Minibinder design against a helix-turn-helix type 11 domain-containing protein

The target was a helix-turn-helix type 11 domain-containing protein. Its site spanned two helices and adjoining loops, with nonpolar patches beside several arginines. All structures and binding outcomes here were model predictions, and experiments might show otherwise.

Target sequence: MKLNKLTPRQALIYDALIPPGMPVRGKDLARRTRISERDLRSERKAMQEQGVPIVTGDFGYMLVDENNPEPLLRYAKRLNAHGDEELATAAMAQQIYERLVTAR

Starting binder: NIDPEEEAKKLGVELSEEQREFLENLQNSTAALIRAVRKLEVKVLKKLDKEEGKKYEEFFSGIQGALADIALGGPAKLIADEKIKKEKQ

Modelled complex:
Amino acid sequence: MKLNKLTPRQALIYDALIPPGMPVRGKDLARRTRISERDLRSERKAMQEQGVPIVTGDFGYMLVDENNPEPLLRYAKRLNAHGDEELATAAMAQQIYERLVTAR
Amino acid sequence: NIDPEEEAKKLGVELSEEQREFLENLQNSTAALIRAVRKLEVKVLKKLDKEEGKKYEEFFSGIQGALADIALGGPAKLIADEKIKKEKQ
């Protein structure tokens, strides 16, 4: 990640999440930054793509301490499990479609 | 972390060196204030139970939001005013 590449909105998000390890709920973060919850999701994704260690969950948003990175691994595992579930659902939908089209 | 020239290009406005320095100083100053408020909030919340902490959390959230309004609105206003001034010339 290159320094000084955060946009003004992303810098506000980053600063509102300091210190690492202290979660902030989505509504709270929106209030602190004046950024809508919808835009927070978009900005969070962009920040992650730049290497900012943000994780999300039922707790809201949290910066991960670089000296305690385990929450990033747990986050990645949770996302992988969700993705596997969605792929399985897509496969079932495809199978149902194929059966309906063939039964015509 | 903000590049005022990129925002000016988006709106078709060229900023002077003085304007760029002002916007950088504004953003740095608001960022420093937000960080100071956040540090104070963390210290206060550590000393309170959860119910009492929620009341102070709303107070600190409001202050940080007002600073965010300044940090986002200041550059936008300056650039918009400069565009209007150039169009009148």

Each round mutated the template, meaning the best binder so far, and was compared with it.

Round 1. Predicted binding after Arg35Tyr, Arg38Phe and Asp69Asn was much weaker. In the template, binder Arg35 and Asp69 formed salt bridges with target Asp15 and Arg34, while binder Arg38 hydrogen-bonded to the target's Ile18 backbone. The variant had no reliable placement, possibly because all three charges were removed.

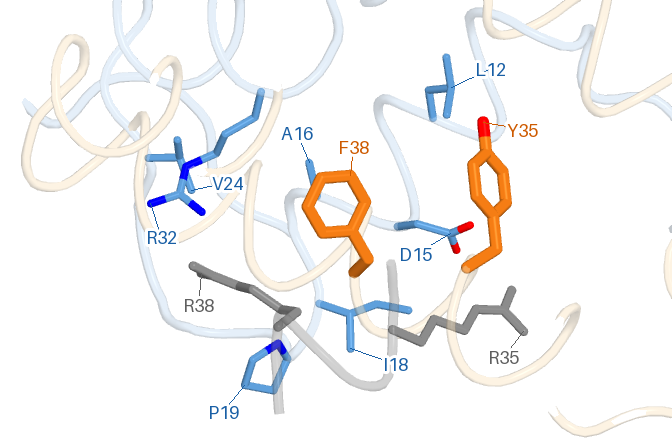
Arg38Phe and Arg35Tyr overlaid on the earlier pose near target Asp15 and Ile18, with old side chains gray, new ones orange and target residues blue. Dashes in these pictures mark polar contacts in a single prediction; the text counts only contacts that most of the models share.

Round 2. Ile34Phe, Glu57Tyr and Gly65Ser gave a large predicted improvement and became the template. On helix 2, Ile34 had only grazed the target, whereas Phe34 packed against its Leu12, Asp15, Ala16 and Arg32. On helix 3, Tyr57 replaced a like-charge pairing with target Asp28 by a hydrogen bond, and Ser65 hydrogen-bonded to target Arg31 and Arg34. Fuller packing and reduced repulsion probably both helped.

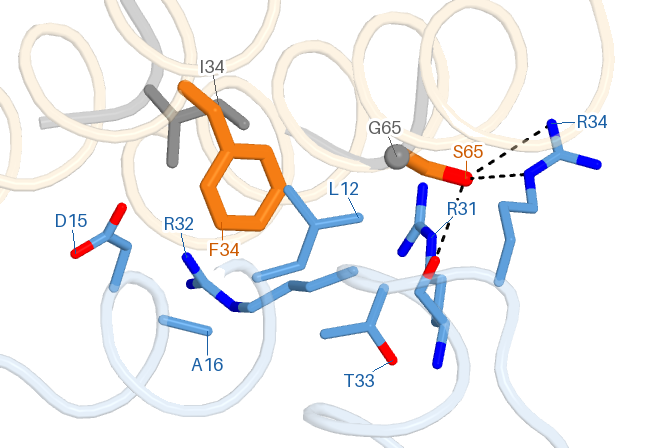
Ile34Phe and Gly65Ser beside target Leu12, Ala16, Arg31 and Arg34.

Round 3. The Phe34Met, Arg38Asn and Ser61Thr variant fell far short of the template in modelled binding. Binder Met34 lost the ring's contacts with target Leu12 and Arg32. Binder Asn38 kept backbone hydrogen bonds but stopped packing against target Ile18, while Thr61 gained a hydrogen bond to target Arg32. Extra polar contacts apparently could not replace the lost packing.

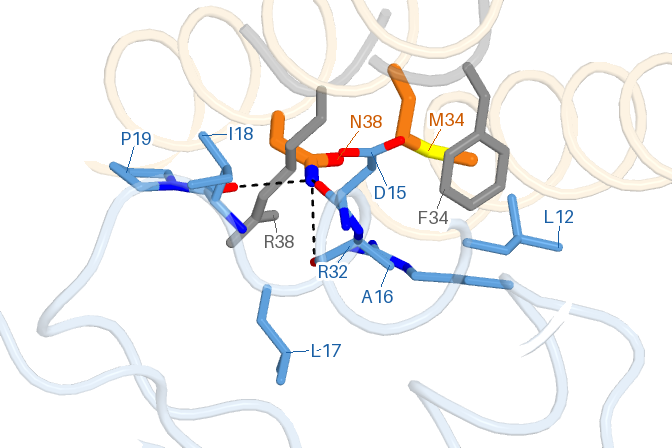
Arg38Asn and Phe34Met near target Leu12, Ala16 and Ile18.

Round 4. Following Arg38Ile, Ser61Tyr and Gln64Asn, the complex showed severely impaired predicted binding. No dependable pose emerged. Isoleucine could not reproduce binder Arg38's side-chain hydrogen bonds to the target backbone, and the other mutations altered two residues lying against target Arg32.

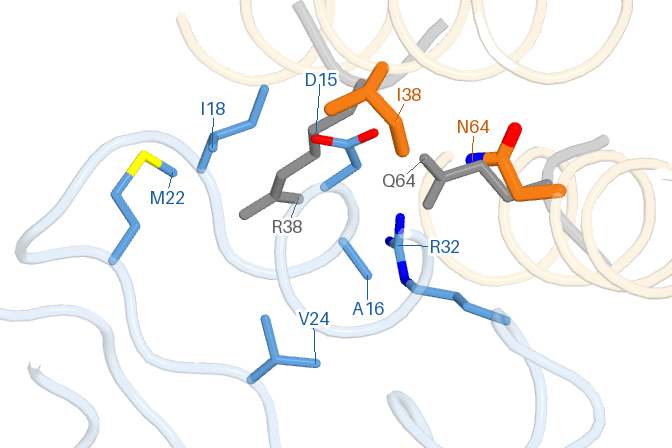
Arg38Ile and Gln64Asn overlaid on the earlier pose near target Ile18 and Arg32.

Round 5. Computed binding after Arg35Lys and Gln64Leu was stronger, and both were carried forward. Binder Lys35 gave up the salt bridge to target Asp15 but packed against it and Ile18. Leu64 lost a hydrogen bond to target Arg32 yet stayed against it, while binder Tyr57 and Ser61 gained hydrogen bonds there. Leucine may have suited the arginine's nonpolar stem.

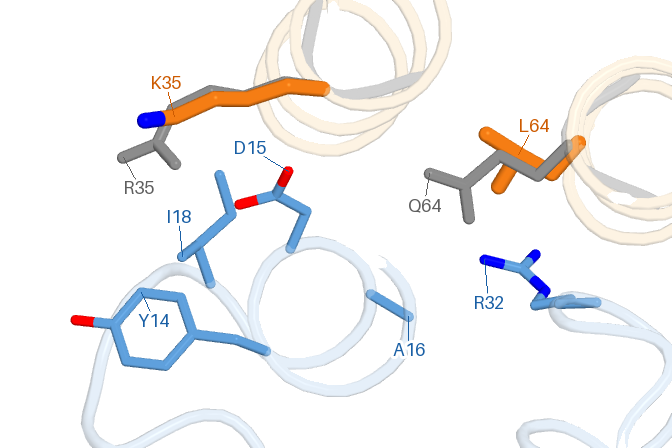
Arg35Lys and Gln64Leu beside target Asp15, Ile18 and Arg32.

Round 6. Asn1Met and Ile79Val brought essentially no predicted change, so the template stayed. At the binder's N-terminus, Met1 only brushed target Arg9, where Asn1 had packed. Binder position 79 made no lasting target contact with either side chain.

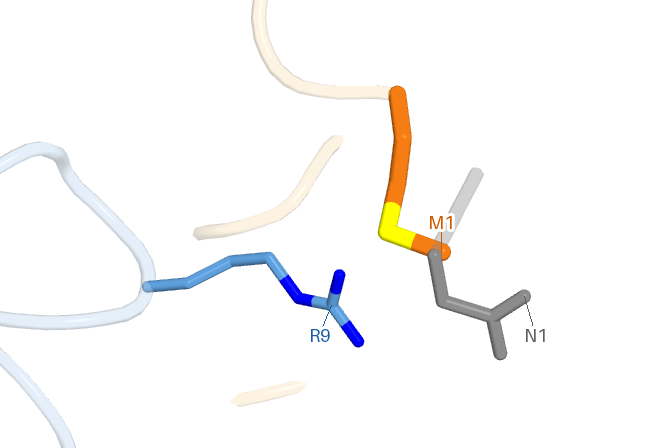
Asn1Met near target Arg9, with the old binder overlaid on the new pose.

Round 7. The Ala31Leu, Ser61Asp and Pro75Glu variant outperformed the template in predicted binding and replaced it. Binder Asp61 turned hydrogen bonds with target Arg31 and Arg32 into salt bridges, a natural match for that positive patch. Leu31 and Glu75 reached target Leu12 and Pro8, respectively, which their predecessors had not. The binder's first three residues also gained contacts with target Ser36, Arg34 and Arg9, so credit could not be assigned singly.

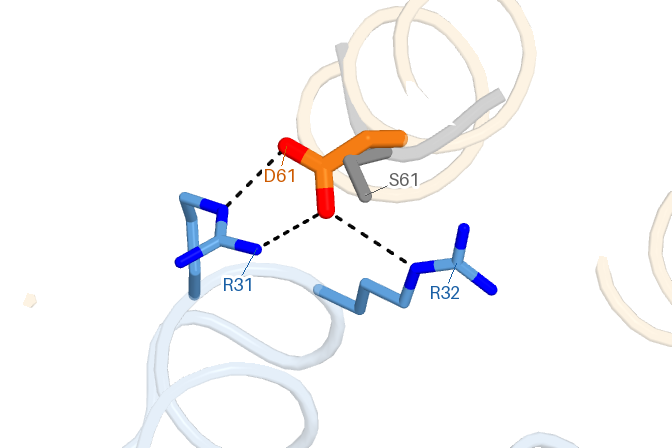
Ser61Asp beside target Arg31 and Arg32.

Round 8. Following Phe34Arg, Lys39Tyr and Glu75Met, modelled binding was greatly impaired. The pose shifted, and the binder's new arginine scarcely met target Leu12, plausibly because a charge suited that nonpolar patch poorly. Binder Tyr39 touched target Pro19 instead of Ile18, and Met75 left target Pro8.

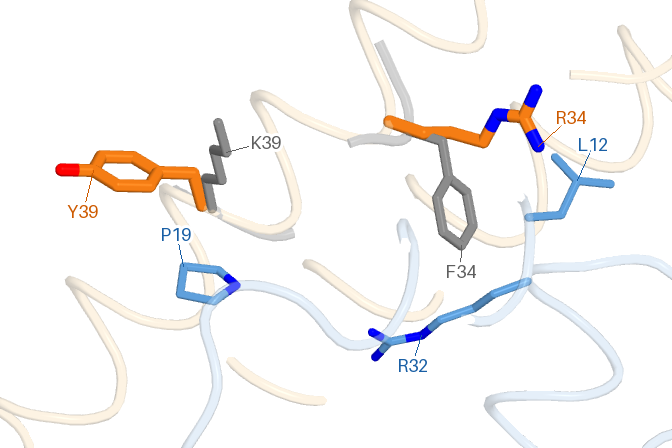
Phe34Arg and Lys39Tyr near target Leu12, Pro19 and Arg32, with the old binder overlaid on the new pose.

Round 9. Predicted binding after Lys35Ser and Leu72Ile was weaker. The short binder Ser35 hydrogen-bonded to target Asp15 but no longer reached Ile18. Ile72 kept leucine's contacts with target Pro8, Arg9 and Leu12. The binder's N-terminal contacts from round 7 disappeared, which may have contributed.

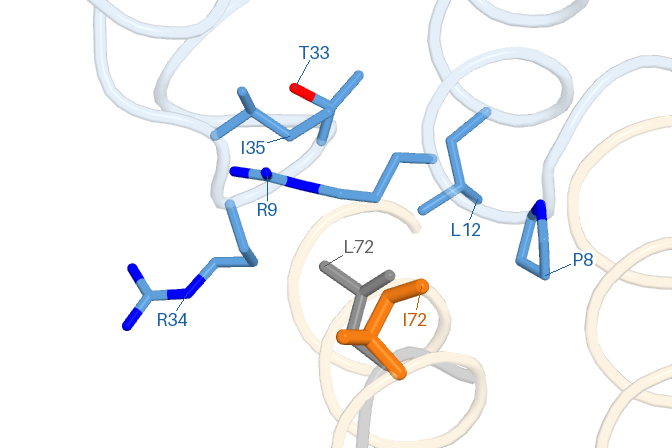
Leu72Ile beside target Pro8, Arg9 and Leu12.

Round 10. Glu41Asp, Ser65Arg and Leu72Lys marked a large predicted regression. The variant could not be placed confidently. Binder Asp41 shortened a side chain that had formed a salt bridge with target Arg32. Arg65 and Lys72 put positive charges where the template met target Arg31 and Arg9, probably inviting repulsion.

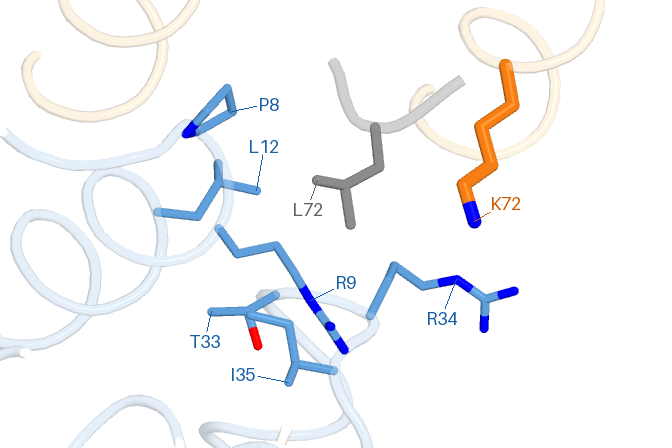
Leu72Lys overlaid on the earlier pose near target Pro8, Arg9 and Leu12.

Round 11. The Phe34Pro and Leu64Phe variant badly underperformed the template in computed binding. Binder Pro34 retained only target Leu12, and proline may have strained helix 2. Binder Phe64 extended from target Arg32 to the vacated Asp15 and Ala16, but the relocated ring apparently did not compensate.

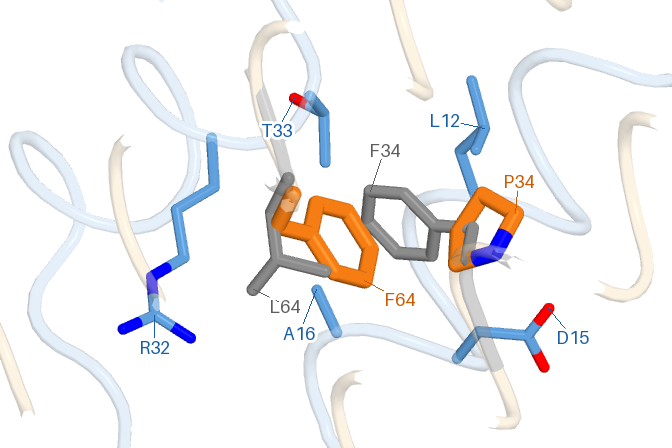
Leu64Phe and Phe34Pro near target Leu12, Asp15, Ala16 and Arg32.

Round 12. Following Phe34Leu and Glu75Phe, the complex showed sharply impaired predicted binding. Binder Leu34 touched target Leu12 but missed Asp15 and Ala16, suggesting that nonpolar character alone was insufficient. Phe75 lost target Pro8, and the binder's N-terminal contacts from round 7 vanished.

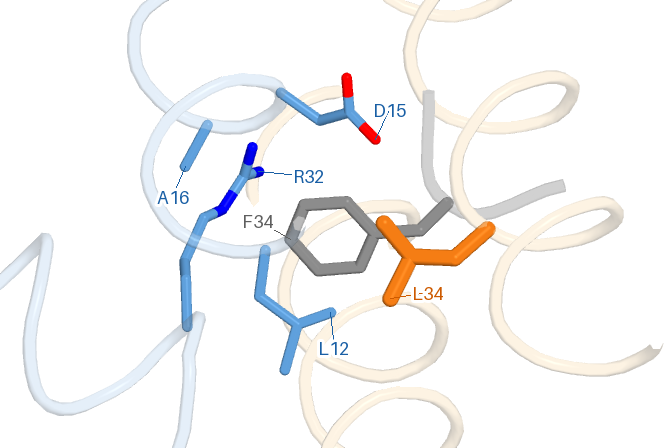
Phe34Leu near target Leu12, Asp15 and Ala16.

Round 13. Modelled binding after Arg38Met, Phe60Pro and Asp61Leu was far weaker. No trustworthy pose remained. The mutations removed the binder groups that bonded to the target's Ala16 and Ile18 backbone and to its Arg31 and Arg32. Proline, replacing a residue that hardly met the target, may also have disrupted helix 3.

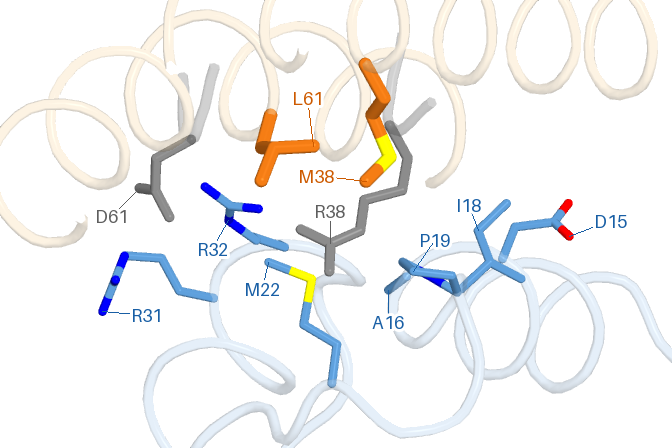
Arg38Met and Asp61Leu overlaid on the earlier pose near target Ile18, Arg31 and Arg32.

Round 14. Asp3Glu, Lys35Ile and Val42Phe were a predicted step back from the template. Binder Glu3 lost aspartate's salt bridge with target Arg9, and neighboring N-terminal contacts loosened, a possible cause. Ile35 still met target Asp15 and Ile18, while the larger Phe42 found no partners beyond valine's, target Pro19 and Met22.

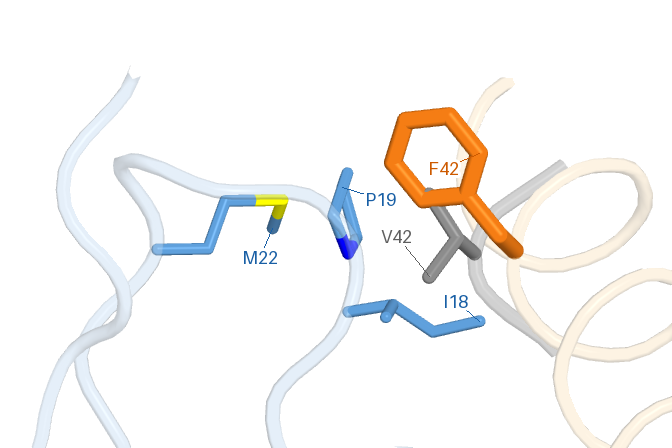
Val42Phe beside target Ile18, Pro19 and Met22.

Round 15. The Ala68Leu and Asp69Leu variant trailed the template by far in predicted binding. Its placement was unresolved. Binder Ala68 had nestled against target Leu12, Thr33 and Arg34, where leucine may not have fitted, and Leu69 could not keep the salt bridge to target Arg34.

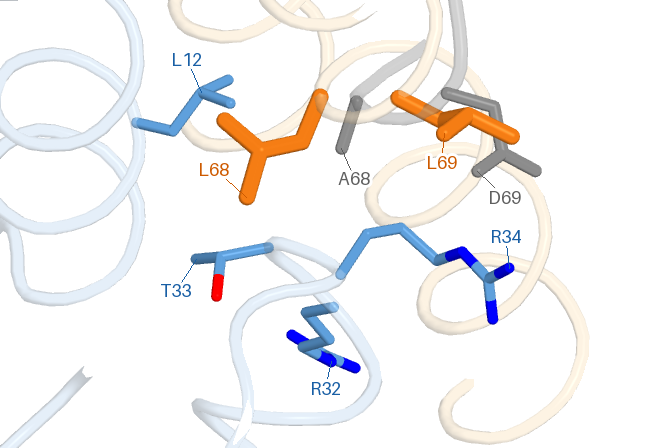
Ala68Leu and Asp69Leu overlaid on the earlier pose near target Leu12, Thr33 and Arg34.

Round 16. Following Asp61Ser and Leu72Phe, computed binding was impaired. Binder Ser61 traded two salt bridges for a hydrogen bond to target Arg32, although binder Glu58 picked up target Arg31. Phe72 met the same target residues as leucine. The lost charge or the again missing N-terminal contacts could have been responsible.

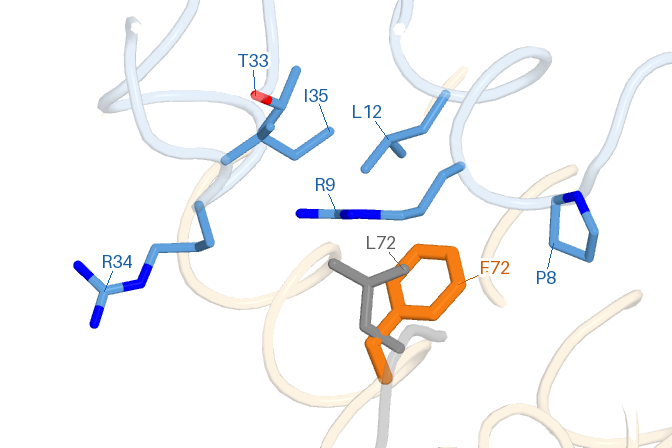
Leu72Phe beside target Pro8, Arg9 and Leu12.

Round 17. Predicted binding after Arg38Lys, Glu41Tyr and Leu64Val was much weaker. The variant found no convincing pose. Binder Lys38 kept the charge but lacked arginine's spread of hydrogen-bond donors for the target backbone. Around target Arg32, Tyr41 removed a salt-bridge partner and Val64 offered less packing surface.

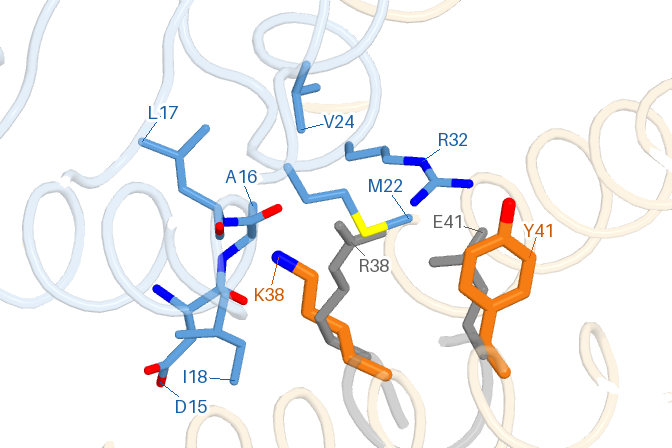
Arg38Lys and Glu41Tyr overlaid on the earlier pose near target Ala16, Ile18 and Arg32.

Round 18. Phe34Leu and Asp69Asn produced a large predicted regression. Binder Leu34 again missed target Asp15 and Ala16, and Asn69 reduced the salt bridge with target Arg34 to a hydrogen bond. The N-terminal contacts survived this time, so their loss was not required for a steep decline.

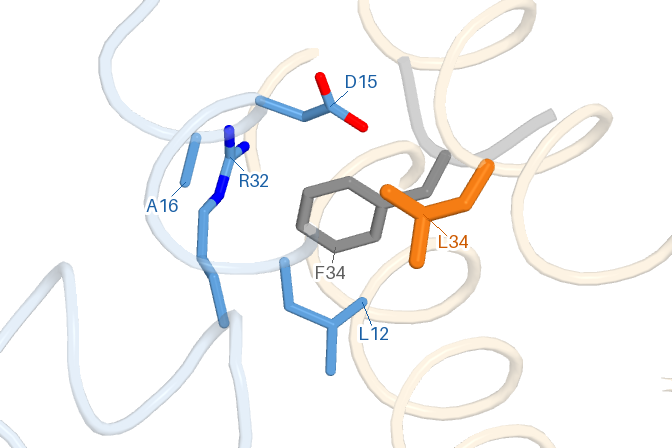
Phe34Leu near target Leu12, Asp15, Ala16 and Arg32.

The best design was the round 7 template, which combined the mutations of rounds 2, 5 and 7. It had a confident modelled interface and was predicted to bind far better than the starting binder.

Final binder: NIDPEEEAKKLGVELSEEQREFLENLQNSTLALFKAVRKLEVKVLKKLDKEEGKKYYEFFDGILSALADIALGGEAKLIADEKIKKEKQ

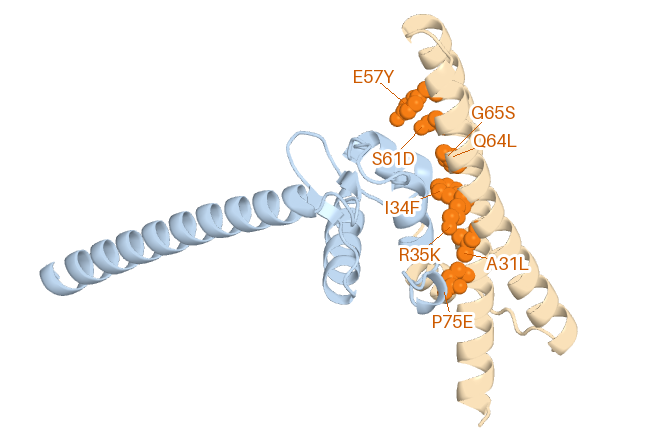
The final complex, with the target pale blue, the binder pale orange and side chains differing from the start as orange spheres.

Because mutations came in groups, individual preferences remained inferences. On binder helix 2, the predictions favored Phe34 covering target Leu12, Asp15 and Ala16, with Leu31 and Lys35 packing alongside. They also favored Arg38 donating hydrogen bonds to the target backbone and Val42 against target Pro19 and Met22.

The target's arginines were best matched by acidic binder residues: Asp3 for target Arg9, Glu41 and Asp61 for Arg32 (the latter also for Arg31), and Asp69 for Arg34. Binder helix 3 further offered a hydrogen-bonding Tyr57 to target Asp28, small residues at 65 and 68, nonpolar leucines at 64 and 72, and Glu75 against target Pro8.

The predictions disfavored replacing binder Phe34 or Arg38, even conservatively, and removing the acids that faced target arginines. Variants adding positive charge near those arginines, bulk at binder position 68 or prolines within the binder's helices also fared poorly.